The target was a bacterial polymerase nucleotidyl transferase domain-containing protein.

Target sequence: MAQIDPSVIKKASTALRVVSRLASVDGAYLFGSQVEGMSDPWSDIDLAVFVEDFEKWNLRDWVRASVEVQKEAGDDVEVHFFPATALRERDPAGFAAWILTHGVDMRVVANCALSS

Starting binder sequence: NRKAKLKARVERLFMQALRLVASRVKDKKVLRRALKIARSAIARLKKRFAKLIEKAEDEDDEEKILEKILDELEDIEEVLIDYIDYKEEEKKKQ

Predicted structure:
């Protein structure tokens, strides 16, 4: 089990709070280099966020949410949005399912309340 | 052929949008993030328009596709340019 830098958890938690103000979030998972223990000072923080009604978002909604995360959580946080149904109806060939298997649940590491 | 030509026109619109975003930013970190968001948005556009591009049968279909893609790109550019301008002004105050 990789140890995750507390500053990474803080920034990811900030990003999650930003998205939660904009939408109903059912789950959030850290993945990528920060979870795999291969991070460096230039590494992105990859956060998967599972959003209710994400399929109803138009492209402007998506870009705006991404920008709002950058403003508050920092330039090194990248949020990856998924429909909340991906938590429940896992496509084993899909990227979301890979994240759910290999990623770290934000509730475990940050004790974050999620709206679902 | 017609489909290949339409796809090339669409790719030129995507490349123009990326160049516009890149031209607005001086800071390497802001540039990297803005371009990453832009490329991700473009990937979503490619997926959304993939069937319409394959089904295009005449010049009217092609023009509608190009117009909708251009409208979407202009929306993305507007939001990203506002973000870039915000970050560049923030750095000037520091």
């Amino acid at each position: 089990m990789a140890q995750i830098d507390p500053s990474v958890i803080k920034k990811a938690s900030t990003a999650l709070r930003v998205v939660s103000r904009l939408a109903s979030v059912d789950g959030a998972y850290l993945f990528g280099s920060q979870v795999e223990g291969m991070s460096d000072p230039w590494s992105d923080i990859d956060l998967a966020v599972f959003v209710e009604d994400f399929e109803k978002w138009n492209l402007r909604d998506w870009v705006r949410a991404s920008v709002e995360v950058q403003k508050e959580a920092g330039d090194d946080v990248e949020v990856h949005f998924f429909p909340a149904t991906a938590l429940r109806e896992r496509d084993p060939a899909g990227f979301a399912a890979w994240i759910l298997t290999h990623g770290v649940d934000m509730r475990v590491v940050a004790n974050c309340a999620l709206s679902s | 052929n017609r489909k290949a030509k339409l796809k090339a026109r669409v790719e030129r619109l995507f490349m123009q949008a990326l160049r516009l975003v890149a031209s607005r930013v001086k800071d390497k970190k802001v540039l990297r993030r803005a371009l990453k968001i832009a490329r991700s948005a473009i990937a979503r556009l490619k997926k959304r328009f993939a069937k319409l591009i394959e089904k295009a049968e005449d010049e009217d279909d092609e023009e509608k596709i190009l117009e909708k893609i251009l409208d979407e790109l202009e929306d993305i550019e507007e939001v990203l340019i506002d973000y870039i301008d915000y970050k560049e002004e923030e750095k000037k105050k520091q």

Every structure and effect described here came from a computer prediction of the interface, and none was measured.

## Trial 1: Y83F and K87G

The starting design was the first reference, the best design so far. In its third helix, Tyr83 lay against the target's Val67, Gln70 and Lys71 and hydrogen-bonded to target Asp75, which also formed a salt bridge with binder Lys87. Together, Y83F and K87G gave a predicted loss, and the complex could not be modelled reliably. Removing both links to that aspartate may have mattered, as may glycine's tendency to loosen helices.

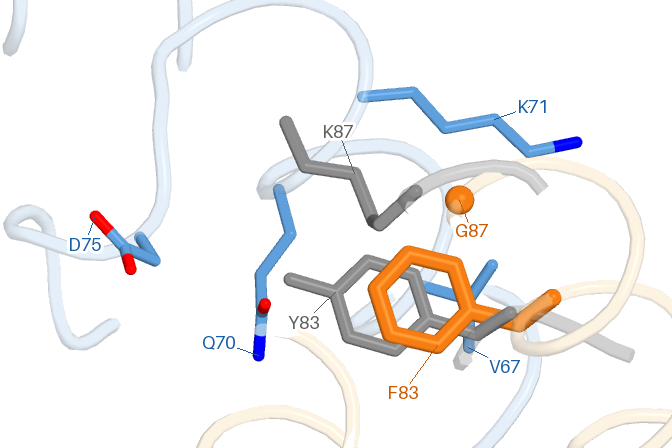
Y83F and K87G near target Val67, Gln70, Lys71 and Asp75, with old side chains gray, new ones orange and target residues blue. In every panel, a dashed line is a polar contact in that particular model; some don't hold up in repeat predictions, and the text doesn't count them.

## Trial 2: K36Y and E72V

Binder Lys36, in the second helix, made salt bridges to the target's Asp44 and Glu78, while binder Glu72, in the third, only grazed target Leu59. The two replacements were predicted to impair binding. No dependable structure emerged, though tyrosine could not have supplied the positive charge those acids seemed to favor.

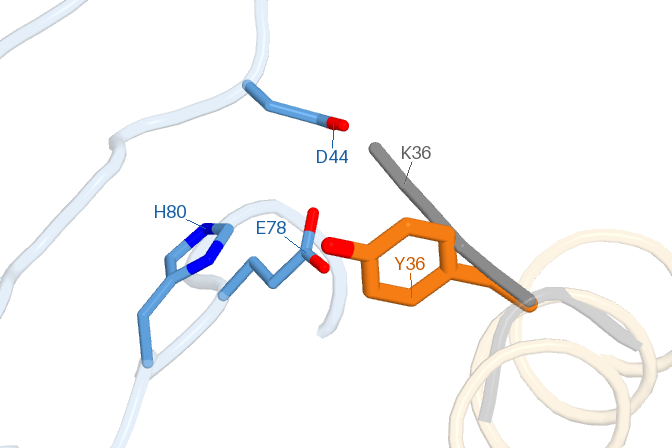
K36Y, laid onto the earlier design's pose, with target Asp44, Glu78 and His80.

## Trial 3: R44L

The binder's Arg44 stretched from the second helix across a hydrophobic patch of target Phe54, Leu59 and Trp62. R44L was predicted to be harmful, and the binder's placement became uncertain. Arginine can lie flat against aromatic rings, and this design may have depended on a reach that leucine lacks.

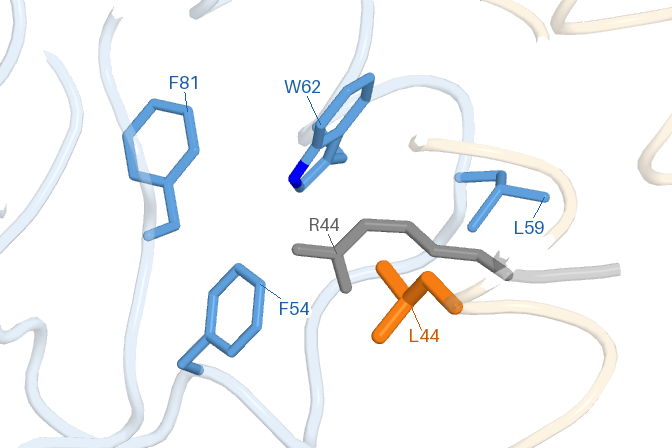
R44L beside target Phe54, Leu59, Trp62 and Phe81.

## Trial 4: R32N and R33L

Both binder arginines formed salt bridges with target Asp44. Arg33 also paired with the target's Glu78 and hydrogen-bonded to its Gln70 and the backbone of its Asp75. The variant was expected to be a weaker binder, and its contacts could not be trusted. Losing two positive charges beside an acidic surface was a possible cause.

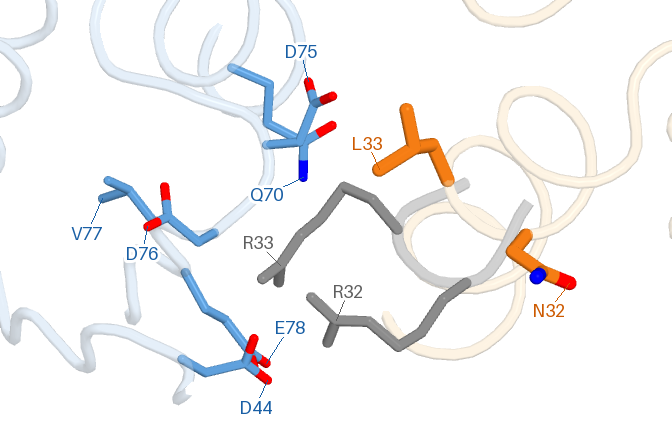
R32N and R33L near target Asp44, Gln70, Asp75 and Glu78.

## Trial 5: S40R

Ser40, in the binder's second helix, rested against target Trp62. S40R was predicted to be harmless, with no clear benefit, so the reference stayed. The arginine kept the Trp62 contact and added a salt bridge to target Glu78 and a hydrogen bond to the backbone of target Val79. Binder Ile37, however, lost touch with Trp62, which may have offset those additions.

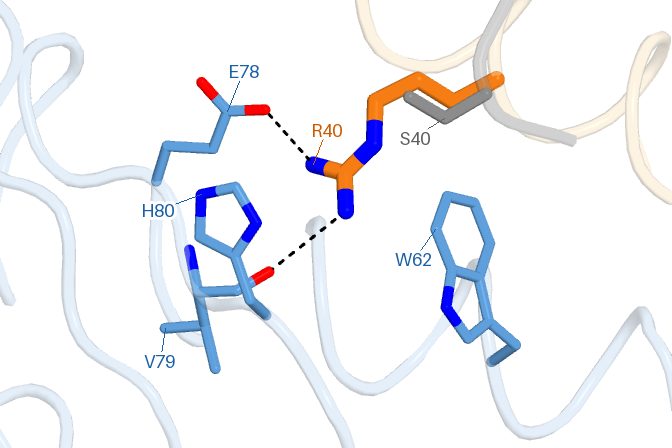
S40R with target Trp62, Glu78, Val79 and His80.

## Trial 6: A41S and R44K

Binder Ala41 nestled against the target's Leu59 and Trp62, which binder Arg44 also touched, along with Phe54. This pair brought a predicted loss and left the binding arrangement unresolved. Serine's hydroxyl may have suited the greasy patch poorly, or lysine may have covered it less well than arginine.

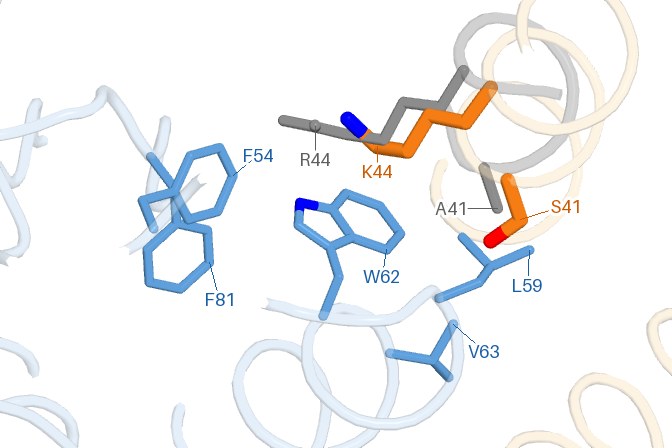
A41S and R44K beside target Phe54, Leu59 and Trp62.

## Trial 7: K36R and K87R

The binder's Lys36 paired with target Asp44 and Glu78, and its Lys87 with target Asp75. Exchanging both for arginine was predicted to impair binding. With no reliable complex, the cause stayed unclear, but preserving charge was evidently not enough.

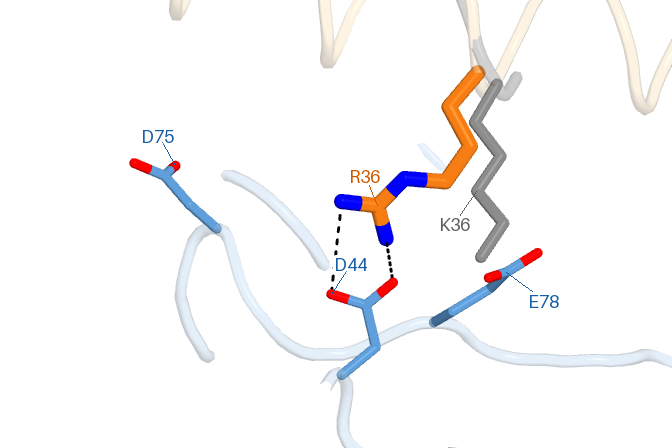
K36R near target Asp44, Asp75 and Glu78.

## Trial 8: R33H and R44K

Binder Arg33 engaged the target's Asp44, Gln70, Asp75 and Glu78, while binder Arg44 covered the patch around target Trp62. The replacements were predicted to be harmful, and no convincing binding mode was found. R44K had now appeared in two losses, but never alone, so its share remained unknown.

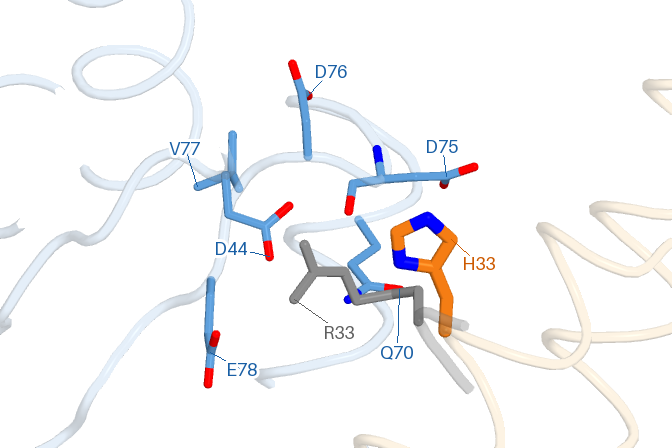
R33H near target Asp44, Gln70, Asp75 and Glu78.

## Trial 9: E72F

The binder's Glu72 only brushed target Leu59. With phenylalanine there, the design was expected to be a weaker binder, and its position on the target was uncertain. So slight a contact did not explain the result, though the lost negative charge, near target Arg60, could have mattered.

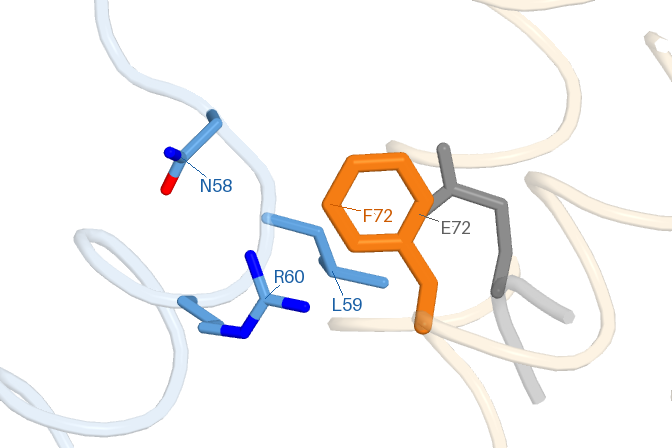
E72F beside target Asn58, Leu59 and Arg60.

## Trial 10: D75Q

The binder's own Asp75, in the third helix, formed a salt bridge with target Arg60. D75Q produced a predicted loss, without a trustworthy structure. Glutamine can hydrogen-bond but carries no charge, which suggested that Arg60 needed an acidic partner here.

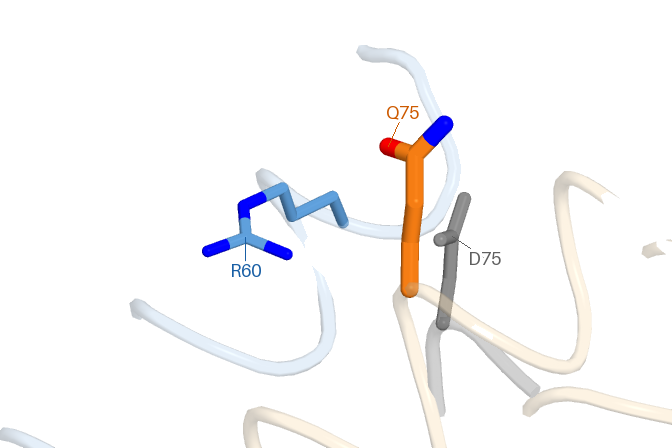
D75Q facing target Arg60.

## Trial 11: K36L

Binder Lys36, which bridged target Asp44 and Glu78, was now replaced alone. K36L was predicted to impair binding, and the model could not settle on a complex. Leucine could make neither salt bridge. Since the tyrosine and arginine variants had also lost, albeit alongside other replacements, both lysine's charge and its slender shape may have counted.

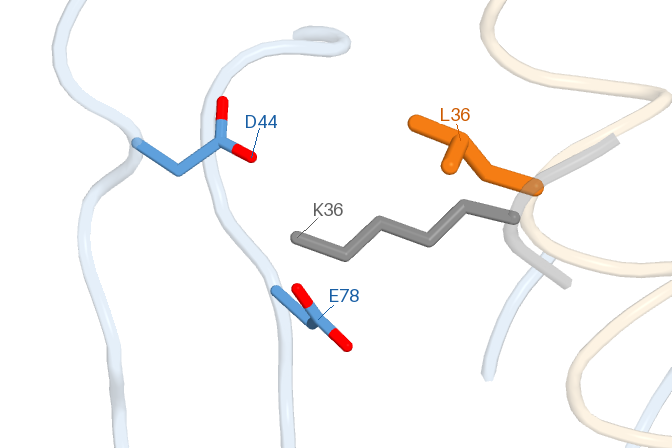
K36L facing target Asp44 and Glu78.

## Trial 12: R33V and I76V

Binder Arg33 held its polar network with target Asp44, Gln70, Asp75 and Glu78, and binder Ile76 sat against target Leu59 and Val63. The two valines gave a predicted gain, and this design became the reference.

Val33 simply leaned on the target's Gln70 and Asp75, while Val76 kept both hydrophobic partners. Binder Glu72 moved against target Leu59, but binder Arg32 lost its salt bridge to target Asp44, and binder Tyr83 its hydrogen bond to target Asp75. Smaller side chains may have let the helices seat better, although the credit could not be divided.

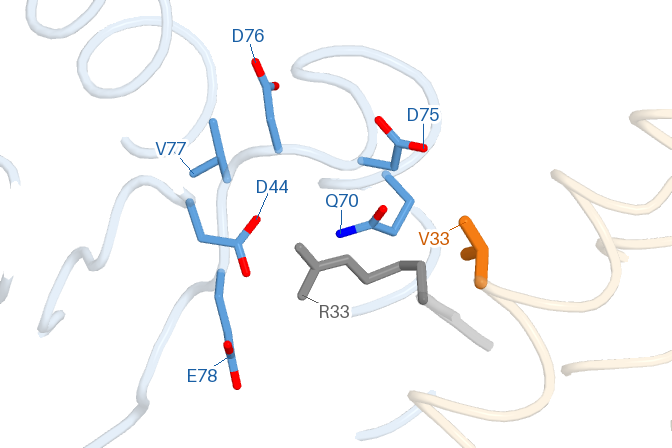
R33V near target Asp44, Gln70, Asp75 and Glu78.

## Trial 13: A41G and V76I

In the reference, binder Ala41 touched target Leu59 and Trp62, and binder Val76 touched target Leu59 and Val63. The outcome was a large predicted loss, with no credible placement of the binder. Glycine removed a methyl group from the hydrophobic contact and may have weakened the helix, while restoring isoleucine may have undone part of the earlier gain.

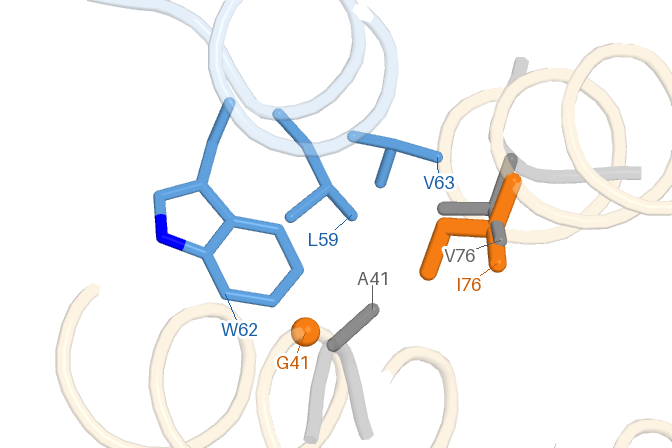
A41G and V76I beside target Leu59, Trp62 and Val63.

## Trial 14: S40R

Binder Ser40, beside target Trp62, was again replaced by arginine, now with Val33 and Val76 present. This time S40R was predicted to improve binding, and it was carried into the reference.

As before, Arg40 reached the target's Trp62, Glu78 and Val79 backbone. Binder Arg44 regained contact with target Phe54, and binder Lys87 with target Asp75, while binder Val79 left target Arg64. Plausibly, the salt bridge to Glu78 was worth more once Arg33 no longer shared that acid.

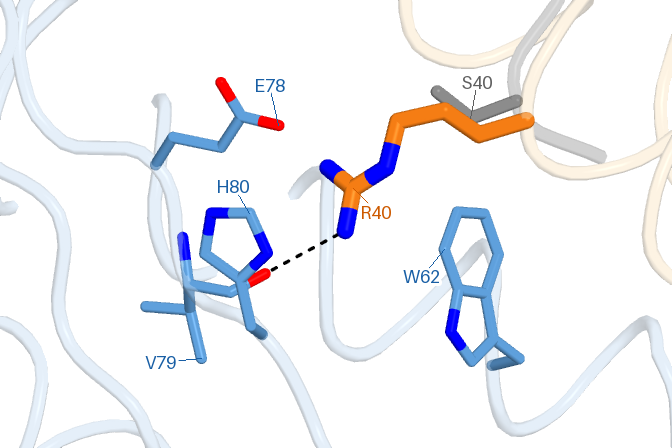
S40R with target Trp62, Glu78, Val79 and His80.

## Trial 15: E78R and L80F

In the third helix, the binder's Glu78 paired with target Arg60, and its Leu80 touched target Val63. The variant was expected to be a much weaker binder, and its interface could not be resolved. Charge reversal probably repelled Arg60, and phenylalanine may have been too bulky, but neither was tested alone.

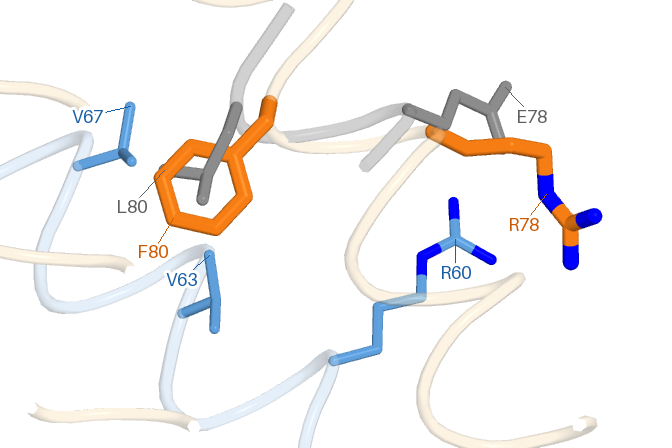
E78R and L80F near target Arg60, Val63 and Val67.

## Trial 16: V33R

Binder Val33 rested against the target's Gln70 and Asp75. Restoring the original arginine was predicted to be very harmful. Yet Arg33 recovered its salt bridge to target Asp44 and its hydrogen bond to the target Asp75 backbone, and binder Lys36 gained contact with target Glu78.

The contacts therefore did not explain the loss. With Arg40 present, another arginine may have crowded positive charge around the same acids. This single replacement did show that valine was favored over arginine in this setting.

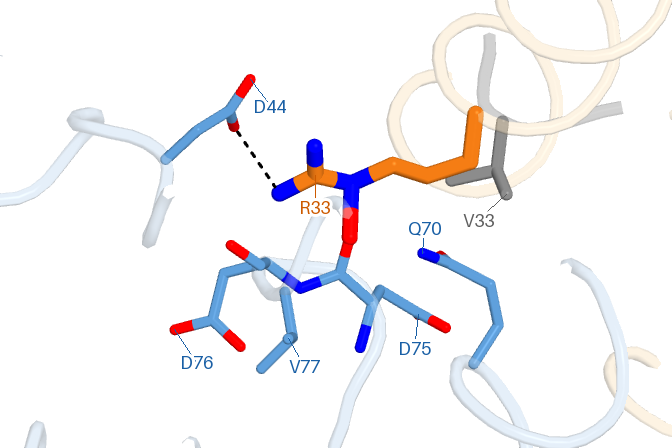
V33R near target Asp44, Gln70 and Asp75.

## Trial 17: Y83M

The ring of binder Tyr83 spanned target Val67, Gln70 and Lys71. Y83M caused a large predicted loss and left no reliable picture of the complex. Flexible methionine probably could not replace that broad, flat surface. It also lacked the hydroxyl, as had phenylalanine in the earlier paired loss.

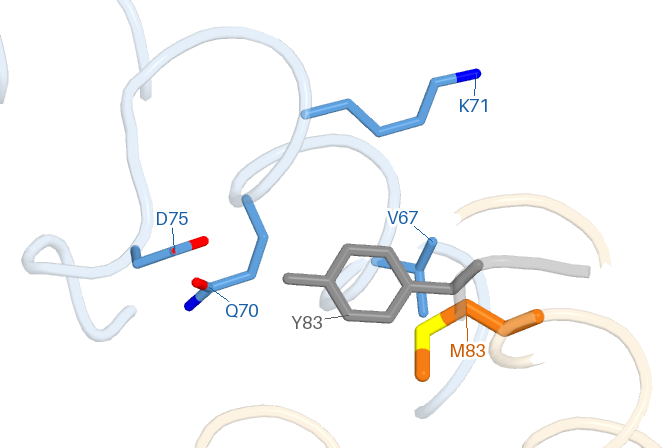
Y83M beside target Val67, Gln70, Lys71 and Asp75.

## Trial 18: V79I and K87L

Binder Val79 touched target Arg60, Val63 and Val67, and binder Lys87 formed a salt bridge with target Asp75. Together, the replacements were predicted to improve binding greatly, and both entered the reference.

Ile79 lay against the target's Arg60, Val63 and Arg64, while Leu87 scarcely reached target Asp75. Binder Tyr83 gained a hydrogen bond to target Gln70, though binder Val33 and Ile37 drew away from target Gln70 and Ser66, respectively. Isoleucine may have filled its space better, and leucine may have steadied the helix. Their separate effects were unknown, but the salt bridge was dispensable here.

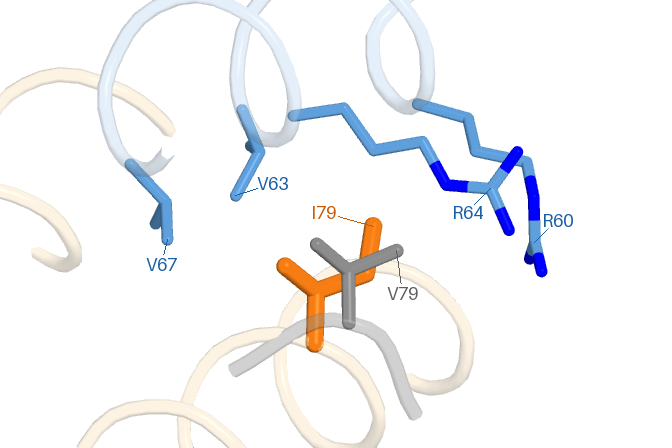
V79I among target Arg60, Val63, Arg64 and Val67.

## Trial 19: R44L and Y86F

Binder Arg44 covered target Phe54, Leu59 and Trp62, and binder Tyr86 lay against target Lys71. The pair was predicted to be harmless but no real improvement, so the reference stood. Leu44 kept Leu59 and Trp62 but lost Phe54, and Phe86 kept Lys71. R44L alone had been a predicted loss in the starting design, so perhaps the remodelled interface depended less on that arginine, or Y86F compensated.

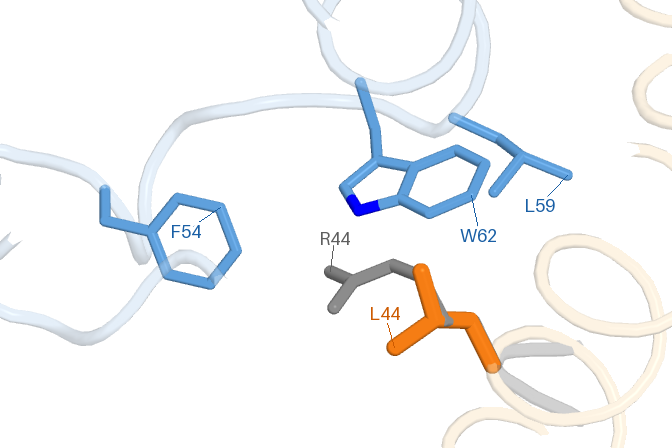
R44L beside target Phe54, Leu59 and Trp62.

## The resulting design

The best design came from trial 18 and carried R33V, S40R, I76V, V79I and K87L. Its interface was modelled with confidence, and it was expected to be a much stronger binder than the start.

Final binder sequence: NRKAKLKARVERLFMQALRLVASRVKDKKVLRVALKIARRAIARLKKRFAKLIEKAEDEDDEEKILEKILDELEDVEEILIDYIDYLEEEKKKQ

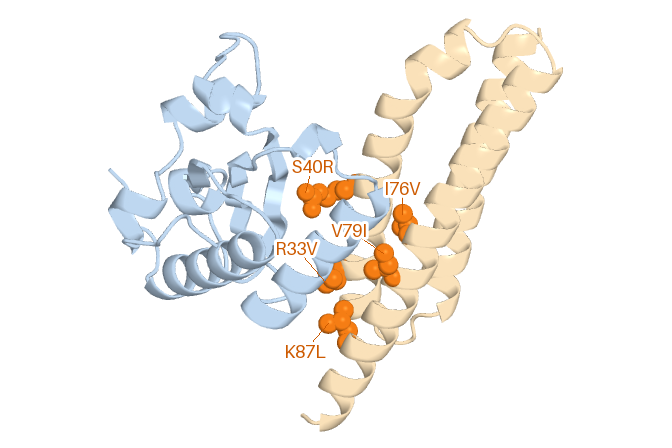
The whole final complex, with the target pale blue, the binder pale orange and side chains that differ from the start as orange spheres.

## What the predictions favored

Against the target's Leu59, Trp62 and Val63, the predictions favored a snug hydrophobic face: binder Ile37, Ala41, Leu45, Val76, Ile79 and Leu80. Arg44 extended this face to target Phe54, with leucine tolerated only in a later, paired variant. Farther along, target Val67, Gln70 and Lys71 were best served by the ring and hydroxyl of binder Tyr83, with an aromatic neighbor at position 86.

Around this core, the predictions favored well-placed charges. Binder Asp75 and Glu78 flanked target Arg60, while binder Arg32, Lys36 and Arg40 met the acidic patch of target Asp44 and Glu78. Position 33 did better with compact valine, and position 87 needed no charge in the best design.

The predictions argued against replacing binder Lys36 or Tyr83, removing the acid at 75, putting phenylalanine at 72, or combining arginines at 33 and 40. Paired replacements also cast doubt on glycine or serine at 41, a positive charge at 78 and extra bulk at 80. Above all, an added salt bridge did not guarantee a predicted gain, because its value depended on the residues around it.